Single mutations in a nanobody designed against YknY

The target was the ABC transporter ATP-binding protein YknY, or a domain of it: MNVPYRLPETEPIIEAVGVTRTFGKGSAAVHALRGANLSIAPGRLVALRGRSGSGKTTLLNMLGSLDRPTDGAIYFKGKDITGWSDKQRNELRRTELGLIFQSFALVPYMSAYENVEFGLRIAGIAASKRREYAEQALDFVGLKPRMKHRPFELSGGEQQRVAIARAIAHRPSLLLADEPTAELDSRMGLQVMKVFKDLVQQERMTIILTTHDPAIMEIVDQVYALEDGHIVEQG

The starting nanobody, numbered sequentially rather than by an antibody scheme, was: QVQLQESGGGLVQPGGSLRLSCAASGDIFSIYAMGWYRQSPGKQRELVATITNRGRTIHVYSVKGRFTISRENAKNAWYLQMNSLKPEDTGVYYCHAHLISGKDSWGQGTQVTVSS

Modelled complex:
Amino acid sequence: MNVPYRLPETEPIIEAVGVTRTFGKGSAAVHALRGANLSIAPGRLVALRGRSGSGKTTLLNMLGSLDRPTDGAIYFKGKDITGWSDKQRNELRRTELGLIFQSFALVPYMSAYENVEFGLRIAGIAASKRREYAEQALDFVGLKPRMKHRPFELSGGEQQRVAIARAIAHRPSLLLADEPTAELDSRMGLQVMKVFKDLVQQERMTIILTTHDPAIMEIVDQVYALEDGHIVEQG
Amino acid sequence: QVQLQESGGGLVQPGGSLRLSCAASGDIFSIYAMGWYRQSPGKQRELVATITNRGRTIHVYSVKGRFTISRENAKNAWYLQMNSLKPEDTGVYYCHAHLISGKDSWGQGTQVTVSS
């Protein structure tokens, strides 16, 4: 087989080019990212791995437009978003991104349905469509029968699946998840990872998560390892 | 695997120019980003500039407008054109490759000294 060698034809959904992030000044400065490069094709499940302090959460924050690089650039769907205004960044997060940045983080007095429907309000989905979208998202994660339950009535794994439903109900292009299984036992963690794989395979979602769990590395499509603010070889 | 060899370093007066070259060999089509880093005495390596396989370039603030990263595909070579050099640009300059696999590769470095 003679396949021509050339650049991939699929445009990346998100890119980081020479991204640095430095907190503080002078001798007290912390160089959390020191020149990160990555390029993620659409429809993949990707892991950022590293020890605490490696820069993986800092990089995820850059990709999610929650913080600005000190140097370098972030491209989303080919557009340089690095210098976007706060208004543009808010709109990007509201419509194009799904964010899971704390374990569960559900509103405790709202039901599973109400938590998901709240996310749809934030995303600007019309009121007439919200019930259908919320039920579809909860059905996808296997929790439609429990949609009236409050977080207290749900296991940790069920709570995380509600959080996933909330993050995806508006059909974002990209889902970003910070340590999404860290507070779950291995069985519940695998259930959450199956939801992520199904989102990628069935819905063609693109997902980037942070983790240090070796079992998750065997499940994802691609791994970027971070060490001391650099992306290094897979360890 | 990719092998990198830098050249073009040397001694230059403030305000002068140098052009660094990085020749790559081996699995060069697996490279998705090339960078230049520098290490000043007593400091850690820091990014200077990056160019991706898609042609996107980044120069850090301290060199923006003075340094230019580029590539010559026909020769599998990458360059750092350094103009208006300052004493603080003194250091060992390293060529760096990020591969599609996630692995990286470093050259051995070339000394740049900017002194009166």
């Amino acid at each position: 087989m003679n396949v021509p060698y050339r650049l991939p034809e699929t445009e990346p959904i998100i890119e980081a080019v020479g991204v640095t992030r430095t907190f503080g000044k002078g001798s007290a400065a912390v160089h959390a990212l020191r020149g990160a490069n990555l390029s993620i094709a659409p429809g993949r499940l990707v892991a950022l791995r590293g020890r605490s302090g490696s820069g993986k959460t800092t990089l995820l924050n850059m990709l999610g437009s929650l913080d600005r690089p000190t140097d370098g650039a972030i491209y989303f769907k080919g557009k340089d978003i690095t210098g976007w205004s706060d208004k543009q960044r808010n709109e990007l997060r509201r419509t194009e991104l799904g964010l899971i940045f704390q374990s569960f983080a559900l509103v405790p007095y709202m039901s599973a349905y109400e938590n998901v429907e709240f996310g749809l309000r934030i995303a600007g989905i019309a009121a007439s469509k919200r019930r259908e979208y919320a039920e579809q998202a909860l059905d996808f994660v296997g929790l439609k029968p429990r949609m009236k339950h409050r977080p207290f009535e749900l296991s940790g794994g069920e709570q995380q699946r509600v959080a996933i439903a909330r993050a995806i109900a508006h059909r974002p292009s990209l889902l970003l998840a910070d340590e999404p299984t860290a507070e779950l036992d291995s069985r519940m963690g695998l259930q959450v990872m199956k939801v992520f794989k199904d989102l990628v395979q069935q819905e063609r979602m693109t997902i980037i998560l942070t983790t240090h769990d070796p079992a998750i590395m065997e499940i994802v499509d691609q791994v970027y390892a971070l060490e001391d603010g650099h992306i290094v070889e897979q360890g | 695997q990719v092998q990198l060899q830098e050249s073009g370093g040397g001694l230059v007066q403030p305000g002068g120019s140098l052009r660094l070259s990085c020749a790559a060999s081996g699995d060069i089509f697996s490279i998705y980003a090339m960078g230049w880093y520098r290490q000043s005495p007593g400091k850690q390596r820091e990014l200077v500039a990056t160019i991706t396989n898609r042609g996107r370039t980044i120069h850090v603030y301290s060199v923006k407008g003075r340094f230019t990263i580029s590539r010559e595909n026909a020769k599998n070579a990458w360059y750092l054109q350094m103009n208006s050099l300052k004493p603080e640009d003194t250091g060992v300059y390293y060529c760096h490759a990020h591969l599609i696999s996630g692995k990286d590769s470093w050259g051995q470095g070339t000394q740049v000294t900017v002194s009166s």

All structures and effects described here came from computational prediction and may not reflect real binding.

Trial 1 introduced p.Arg54Lys into CDR2 of the starting nanobody, which served as the first reference. Arg54 had formed salt bridges with target Glu11 and Glu15 and rested against Pro12. The mutation was predicted to be a setback. No reliable pose was obtained, so the contacts of the lysine could not be assessed. Lysine keeps the positive charge, which suggested that charge alone was not enough at this position, although the cause of the decline remained unclear. The reference was unchanged.

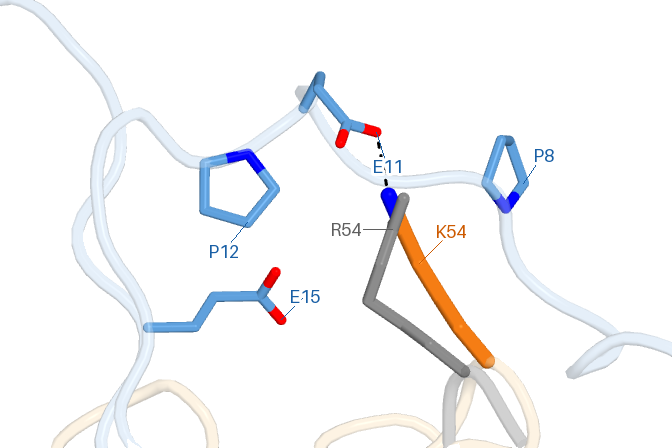
The p.Arg54Lys site with target Pro8, Glu11, Pro12 and Glu15, showing the old side chain in gray, the new one in orange and the target's residues in blue. The close-ups each come from a single predicted structure, whose polar contacts are dashed; the discussion ignores those that don't recur across predictions.

Trial 2 tested p.Ile58Gly in CDR2, where the isoleucine had lain against target Val17, Gly72 and Ala73. Modelling suggested much poorer binding to the target, and the mutation was discarded. The variant could not be placed on the target with confidence. These small target residues offer a largely nonpolar surface, and removing the side chain probably left it uncovered while also making the nanobody backbone more flexible.

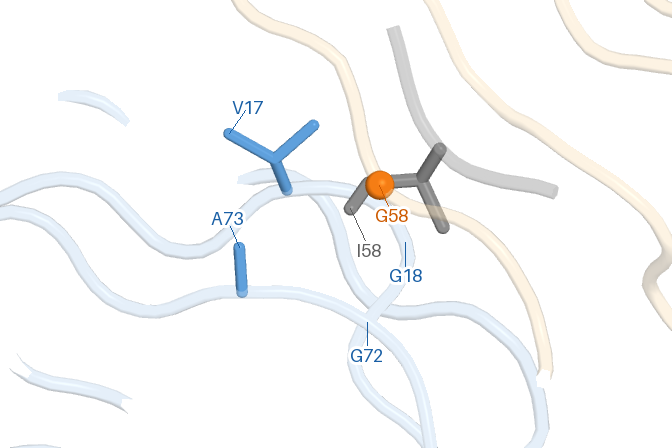
The p.Ile58Gly site with target Val17, Gly18, Gly72 and Ala73.

Trial 3 made p.Gly102Arg in CDR3. The backbone of Gly102 had been hydrogen-bonded to that of target Glu233. This mutation greatly strengthened the predicted interaction, and the variant became the reference. The arginine itself only grazed target Val232, Glu233 and Gln234, but nanobody Asp104 gained a backbone-to-backbone hydrogen bond with Val232. The benefit therefore seemed to come from the way the loop lay along the target's C-terminal strand, rather than from a new charge pair. Replacing a glycine restricts the backbone, which may have favored this arrangement.

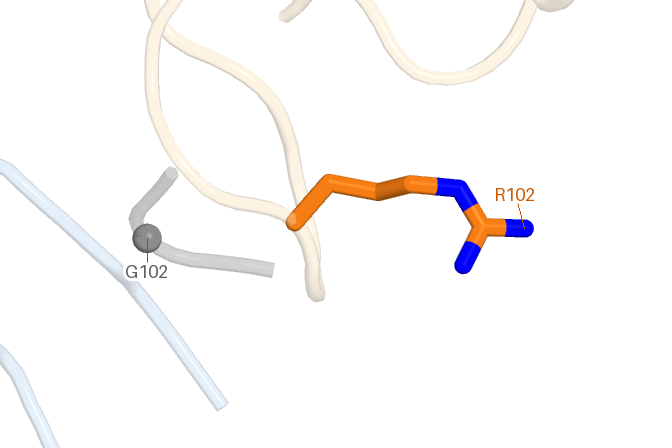
The p.Gly102Arg site, with the old nanobody laid onto the new pose and no target residue close enough to be drawn.

Trial 4 examined p.Ile58Leu. In the new reference, Ile58 sat against target Val17, Gly18 and Gly72. For this mutation, predicted binding was far lower, and isoleucine was retained. No dependable pose emerged. Leucine matches isoleucine in size and hydrophobicity but branches one carbon further from the backbone. Together with the glycine result, this implied that the site depended on the particular shape of isoleucine, and possibly on its preference for an extended backbone.

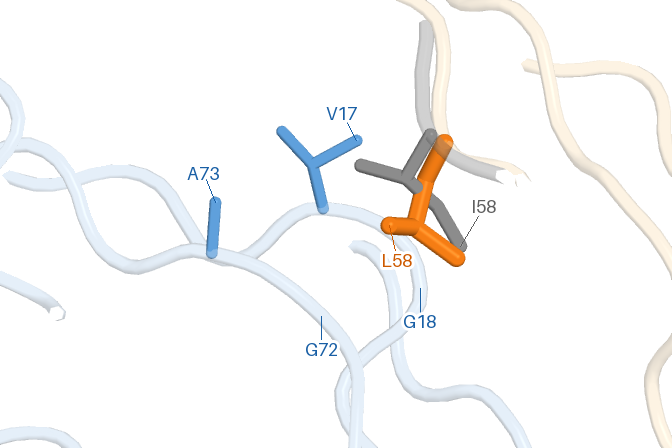
The p.Ile58Leu site with target Val17, Gly18, Gly72 and Ala73.

Trial 5 introduced p.His59Tyr at the neighboring CDR2 position, where histidine had made only marginal contact with target Asp71. The mutation was predicted to be a major setback and was not kept. The model gave no trustworthy arrangement of the complex, and the slight original contact did not explain so large an effect. The bigger ring may have disturbed the surrounding segment, in which nanobody Ile58, Val60 and Tyr61 all met the target.

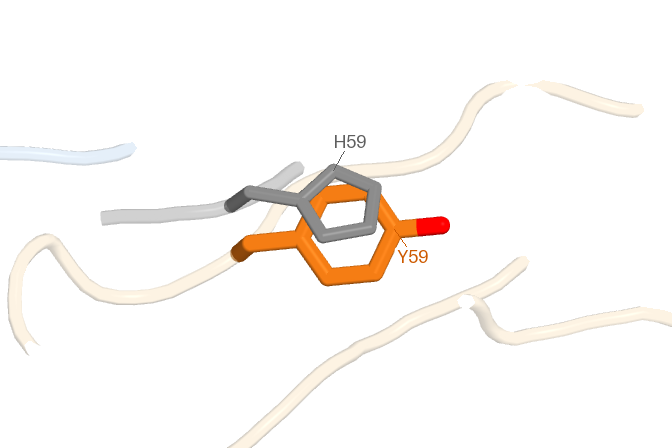
The p.His59Tyr site, with no target residue close enough to be drawn.

Trial 6 tested p.Phe29Ile in CDR1. In the reference, Phe29 only brushed target Arg6. Modelling suggested better binding to the target, and the mutation was carried forward alongside p.Gly102Arg. Ile29 made no consistent contact with the target, but other nanobody residues changed theirs. Tyr32 gained a hydrogen bond to the backbone of target Asn37 and a contact with Gln234 while leaving Ser39, and Thr50 came against target Val17. The effect was thus probably indirect, with the smaller side chain allowing CDR1 to settle in a way that suited Tyr32.

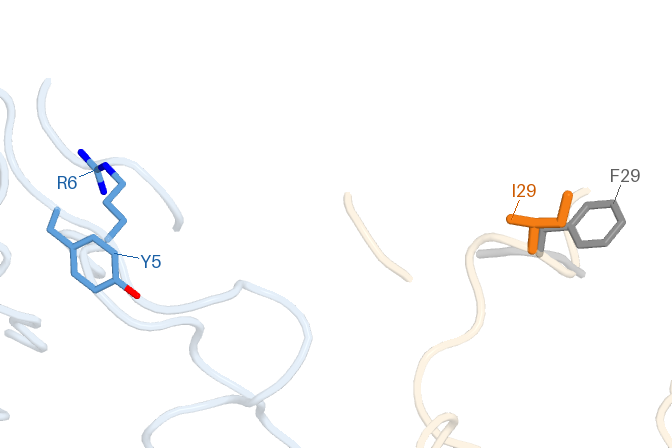
The p.Phe29Ile site with target Tyr5 and Arg6.

Trial 7 made p.His98Asn in CDR3. His98 had hydrogen-bonded to target Asn37 and to the backbone of Ile231, and had also pressed against both residues. The mutation strengthened the predicted interaction and was added to the reference. Asn98 preserved the hydrogen bonds without the close packing of the ring, while nanobody Arg102 lost a backbone-to-backbone hydrogen bond with target Gln234. The improvement thus came without added contacts. A compact amide, able both to donate and to accept hydrogen bonds, may simply have satisfied the same partners with less crowding.

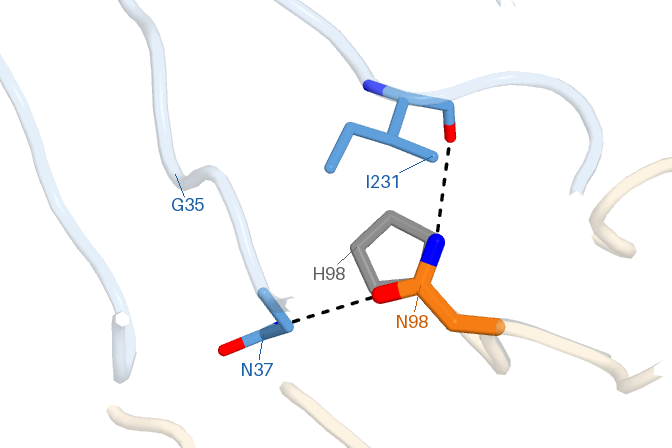
The p.His98Asn site with target Gly35, Asn37 and Ile231.

Trial 8 examined p.Arg56Tyr in CDR2. Arg56 had formed a salt bridge with target Glu15 and lain along Val17 and Tyr75. For this mutation, computed binding was much lower, and the reference stood. The variant had no convincing pose. Arginine can lay its long side chain across nonpolar groups while presenting a positive tip to a carboxylate. A rigid, neutral tyrosine cannot form the salt bridge, and it probably fitted the neighboring surface less well too.

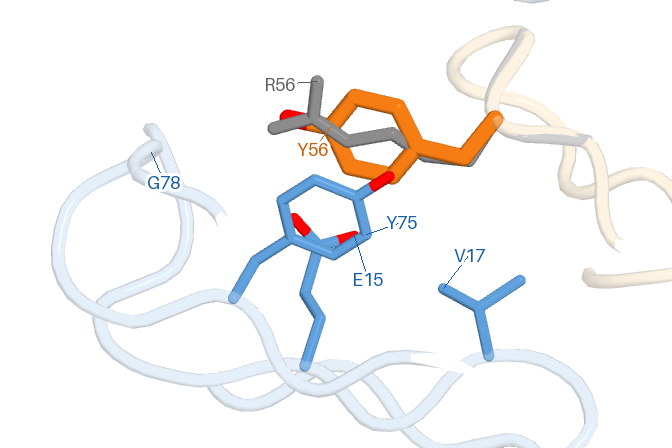
The p.Arg56Tyr site with target Glu15, Val17, Tyr75 and Gly78.

Trial 9 introduced p.Arg54His. Arg54 still paired with target Glu11 and Glu15 and leaned on Pro12. The mutation was predicted to make little difference and was not adopted. His54 made only glancing contact with target Glu15 and Ser39, so the salt bridges had been lost at no evident cost. They were apparently dispensable in this reference, perhaps because charge pairs near solvent gain little over being hydrated. This did not explain the earlier lysine result, which had been obtained before any other mutation was in place.

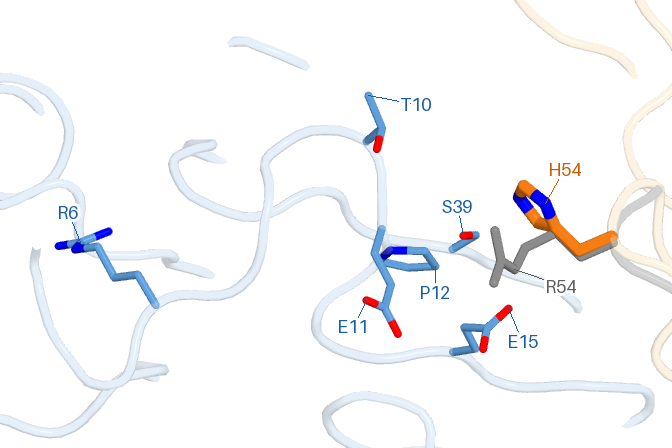
The p.Arg54His site with target Arg6, Thr10, Glu11, Pro12, Glu15 and Ser39.

Trial 10 tested p.Asp104Leu in CDR3. Asp104 had rested against target Val232 and shared a backbone-to-backbone hydrogen bond with it. Modelling suggested poorer binding to the target, so aspartate was kept. Leu104 retained both the hydrogen bond and the packing, and the contacts therefore did not account for the decline. A hydrophobic side chain might seem a natural neighbor for valine, but aspartate may have been better at supporting the loop's conformation or tolerating exposure to water.

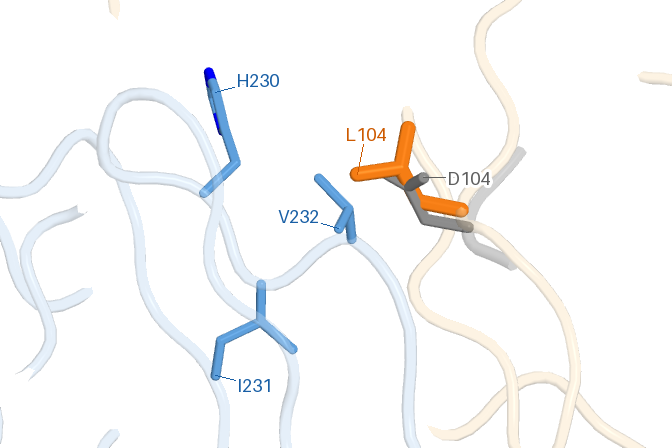
The p.Asp104Leu site with target His230, Ile231 and Val232.

Trial 11 made p.Leu99Trp in CDR3, where leucine had been at the limit of contact with target Gln234. The mutation left the predicted interaction essentially alone, and the reference was unchanged. Trp99 likewise only skimmed Gln234. That so large a ring neither added contacts nor did harm suggested that this side chain pointed mostly away from the interface.

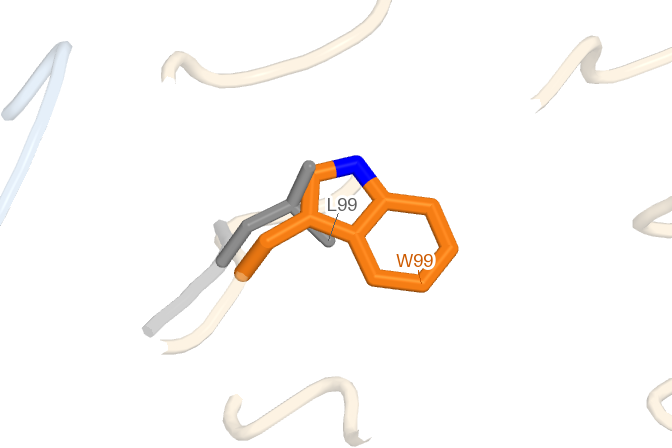
The p.Leu99Trp site, with no target residue close enough to be drawn.

Trial 12 examined p.Arg54Asn, again replacing the arginine that bridged target Glu11 and Glu15 and touched Pro12. For this mutation, predicted binding was steady, and arginine remained in the reference. Asn54 formed a hydrogen bond with target Glu15 in place of the charge pairs. As with histidine, a shorter polar residue seemed adequate beside this acidic patch, supporting the inference that the position did not need a positive charge in this background.

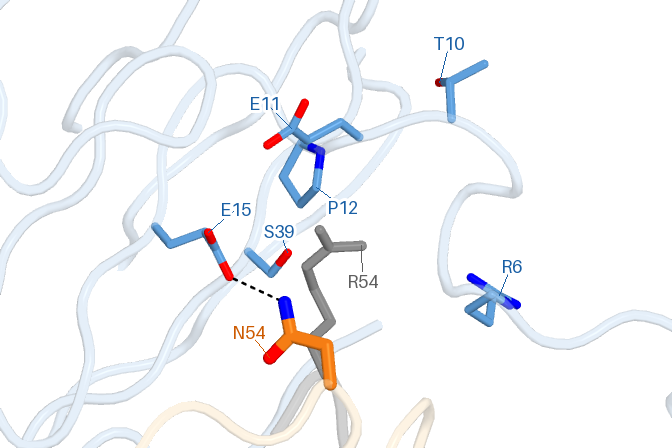
The p.Arg54Asn site with target Arg6, Thr10, Glu11, Pro12, Glu15 and Ser39.

Trial 13 introduced p.Ile100Leu in CDR3. Ile100 had lain against target Gln234. The mutation was predicted to be about neutral and was not carried forward. Leu100 instead contacted target Arg6, as did nanobody Ile29. One peripheral contact had apparently been traded for others of similar value. The same substitution had been costly at position 58, which suggested that the fit around position 100 was much looser.

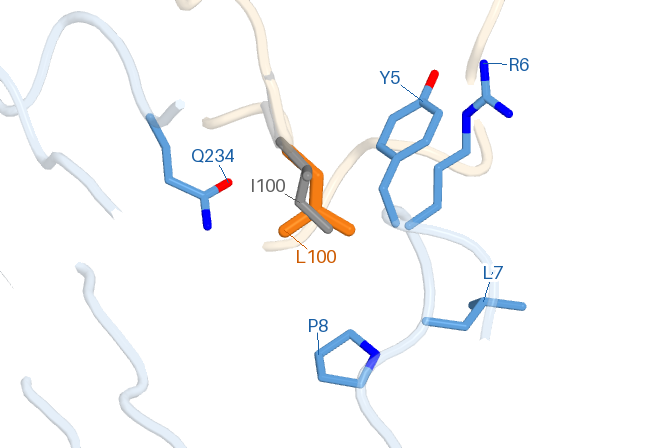
The p.Ile100Leu site with target Tyr5, Arg6, Leu7, Pro8 and Gln234.

Trial 14 tested p.Thr52Pro in CDR2, where threonine had been in contact with target Val17. Modelling suggested far poorer binding to the target, and the mutation was rejected. The nanobody adopted a different pose, in which Pro52 had no lasting contact with the target. Proline lacks a backbone amide hydrogen and constrains the chain, so it may have distorted the segment that brought nanobody Thr52, Arg56 and Ile58 together around target Val17.

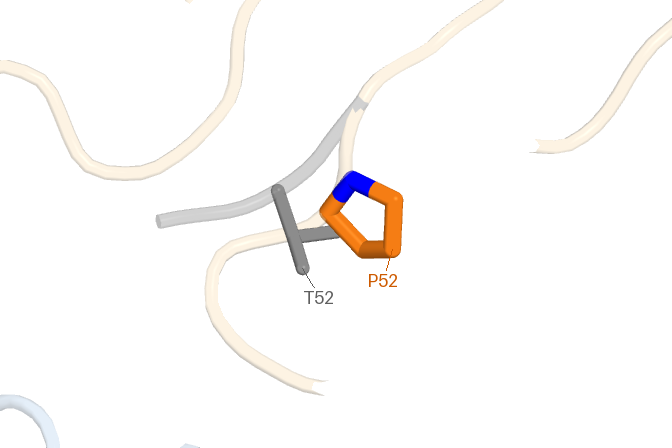
The p.Thr52Pro site, with the old nanobody laid onto the new pose and no target residue close enough to be drawn.

Trial 15 made p.Asn98Ile. Asn98 had been hydrogen-bonded to target Asn37 and to the backbone of Ile231. The mutation greatly weakened the predicted interaction, and asparagine was retained. Ile98 touched the same target residues but formed no hydrogen bonds with them. Nanobody Tyr32 also lost its hydrogen bond to the Asn37 backbone and gained contacts with target Leu38 and Ser39, while nanobody Thr50 lost contact with target Gly18. Histidine and asparagine had both supplied polar partners at position 98, whereas isoleucine probably covered the target's polar groups and left them unsatisfied.

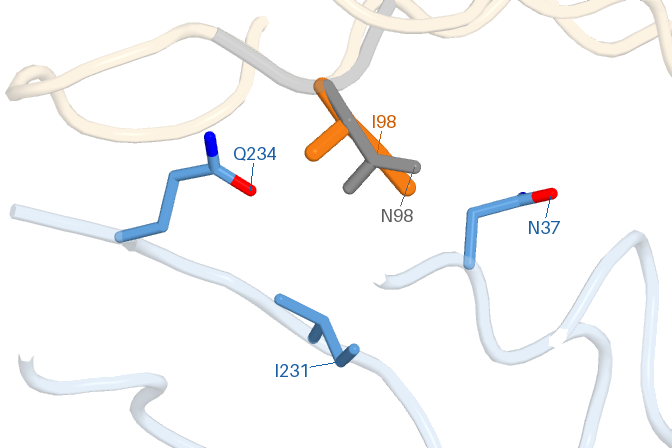
The p.Asn98Ile site with target Asn37, Ile231 and Gln234.

The best design overall was the reference established in trial 7, carrying p.Phe29Ile, p.His98Asn and p.Gly102Arg. It was predicted to bind far better than the starting nanobody, and its interface was modelled with confidence. Its sequence was: QVQLQESGGGLVQPGGSLRLSCAASGDIISIYAMGWYRQSPGKQRELVATITNRGRTIHVYSVKGRFTISRENAKNAWYLQMNSLKPEDTGVYYCHANLISRKDSWGQGTQVTVSS

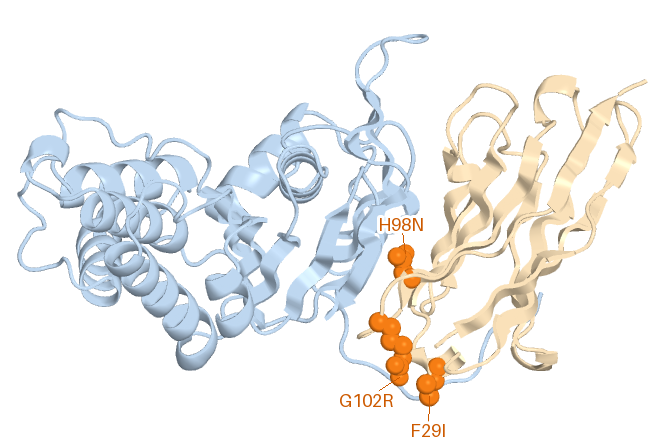
The whole final complex, with the target in pale blue, the nanobody in pale orange and the side chains that differ from the start as orange spheres.

Taken together, the predictions favored a nanobody whose CDR2 closely covered the surface around target Val17. They preferred isoleucine at position 58, threonine at 52 and, at 56, an arginine that lay along target Val17 and Tyr75 and paired with Glu15. Around target Asn37 and the Ile231 backbone, they favored hydrogen bonding, best supplied by a compact asparagine at nanobody position 98, with Tyr32 also bonding to the Asn37 backbone. They further favored backbone pairing of nanobody Ser101 and Asp104 with target Gln234 and Val232. Arginine at 102 and isoleucine at 29 appeared to help indirectly. The framework contributed as well, although it was not varied: nanobody Tyr37 and Gln44 bonded to the target's Arg34–Gly35 segment, Tyr37 and Trp106 met His230, Leu47 covered Gly18 and Thr20, and Val60 and Tyr61 engaged Asp71.

The predictions tolerated histidine or asparagine at nanobody position 54, tryptophan at 99 and leucine at 100, without benefit. They disfavored glycine or leucine at 58, proline at 52, tyrosine at 56 or 59, the hydrophobic replacements tried at 98 and 104, and, at least in the starting design, lysine at 54.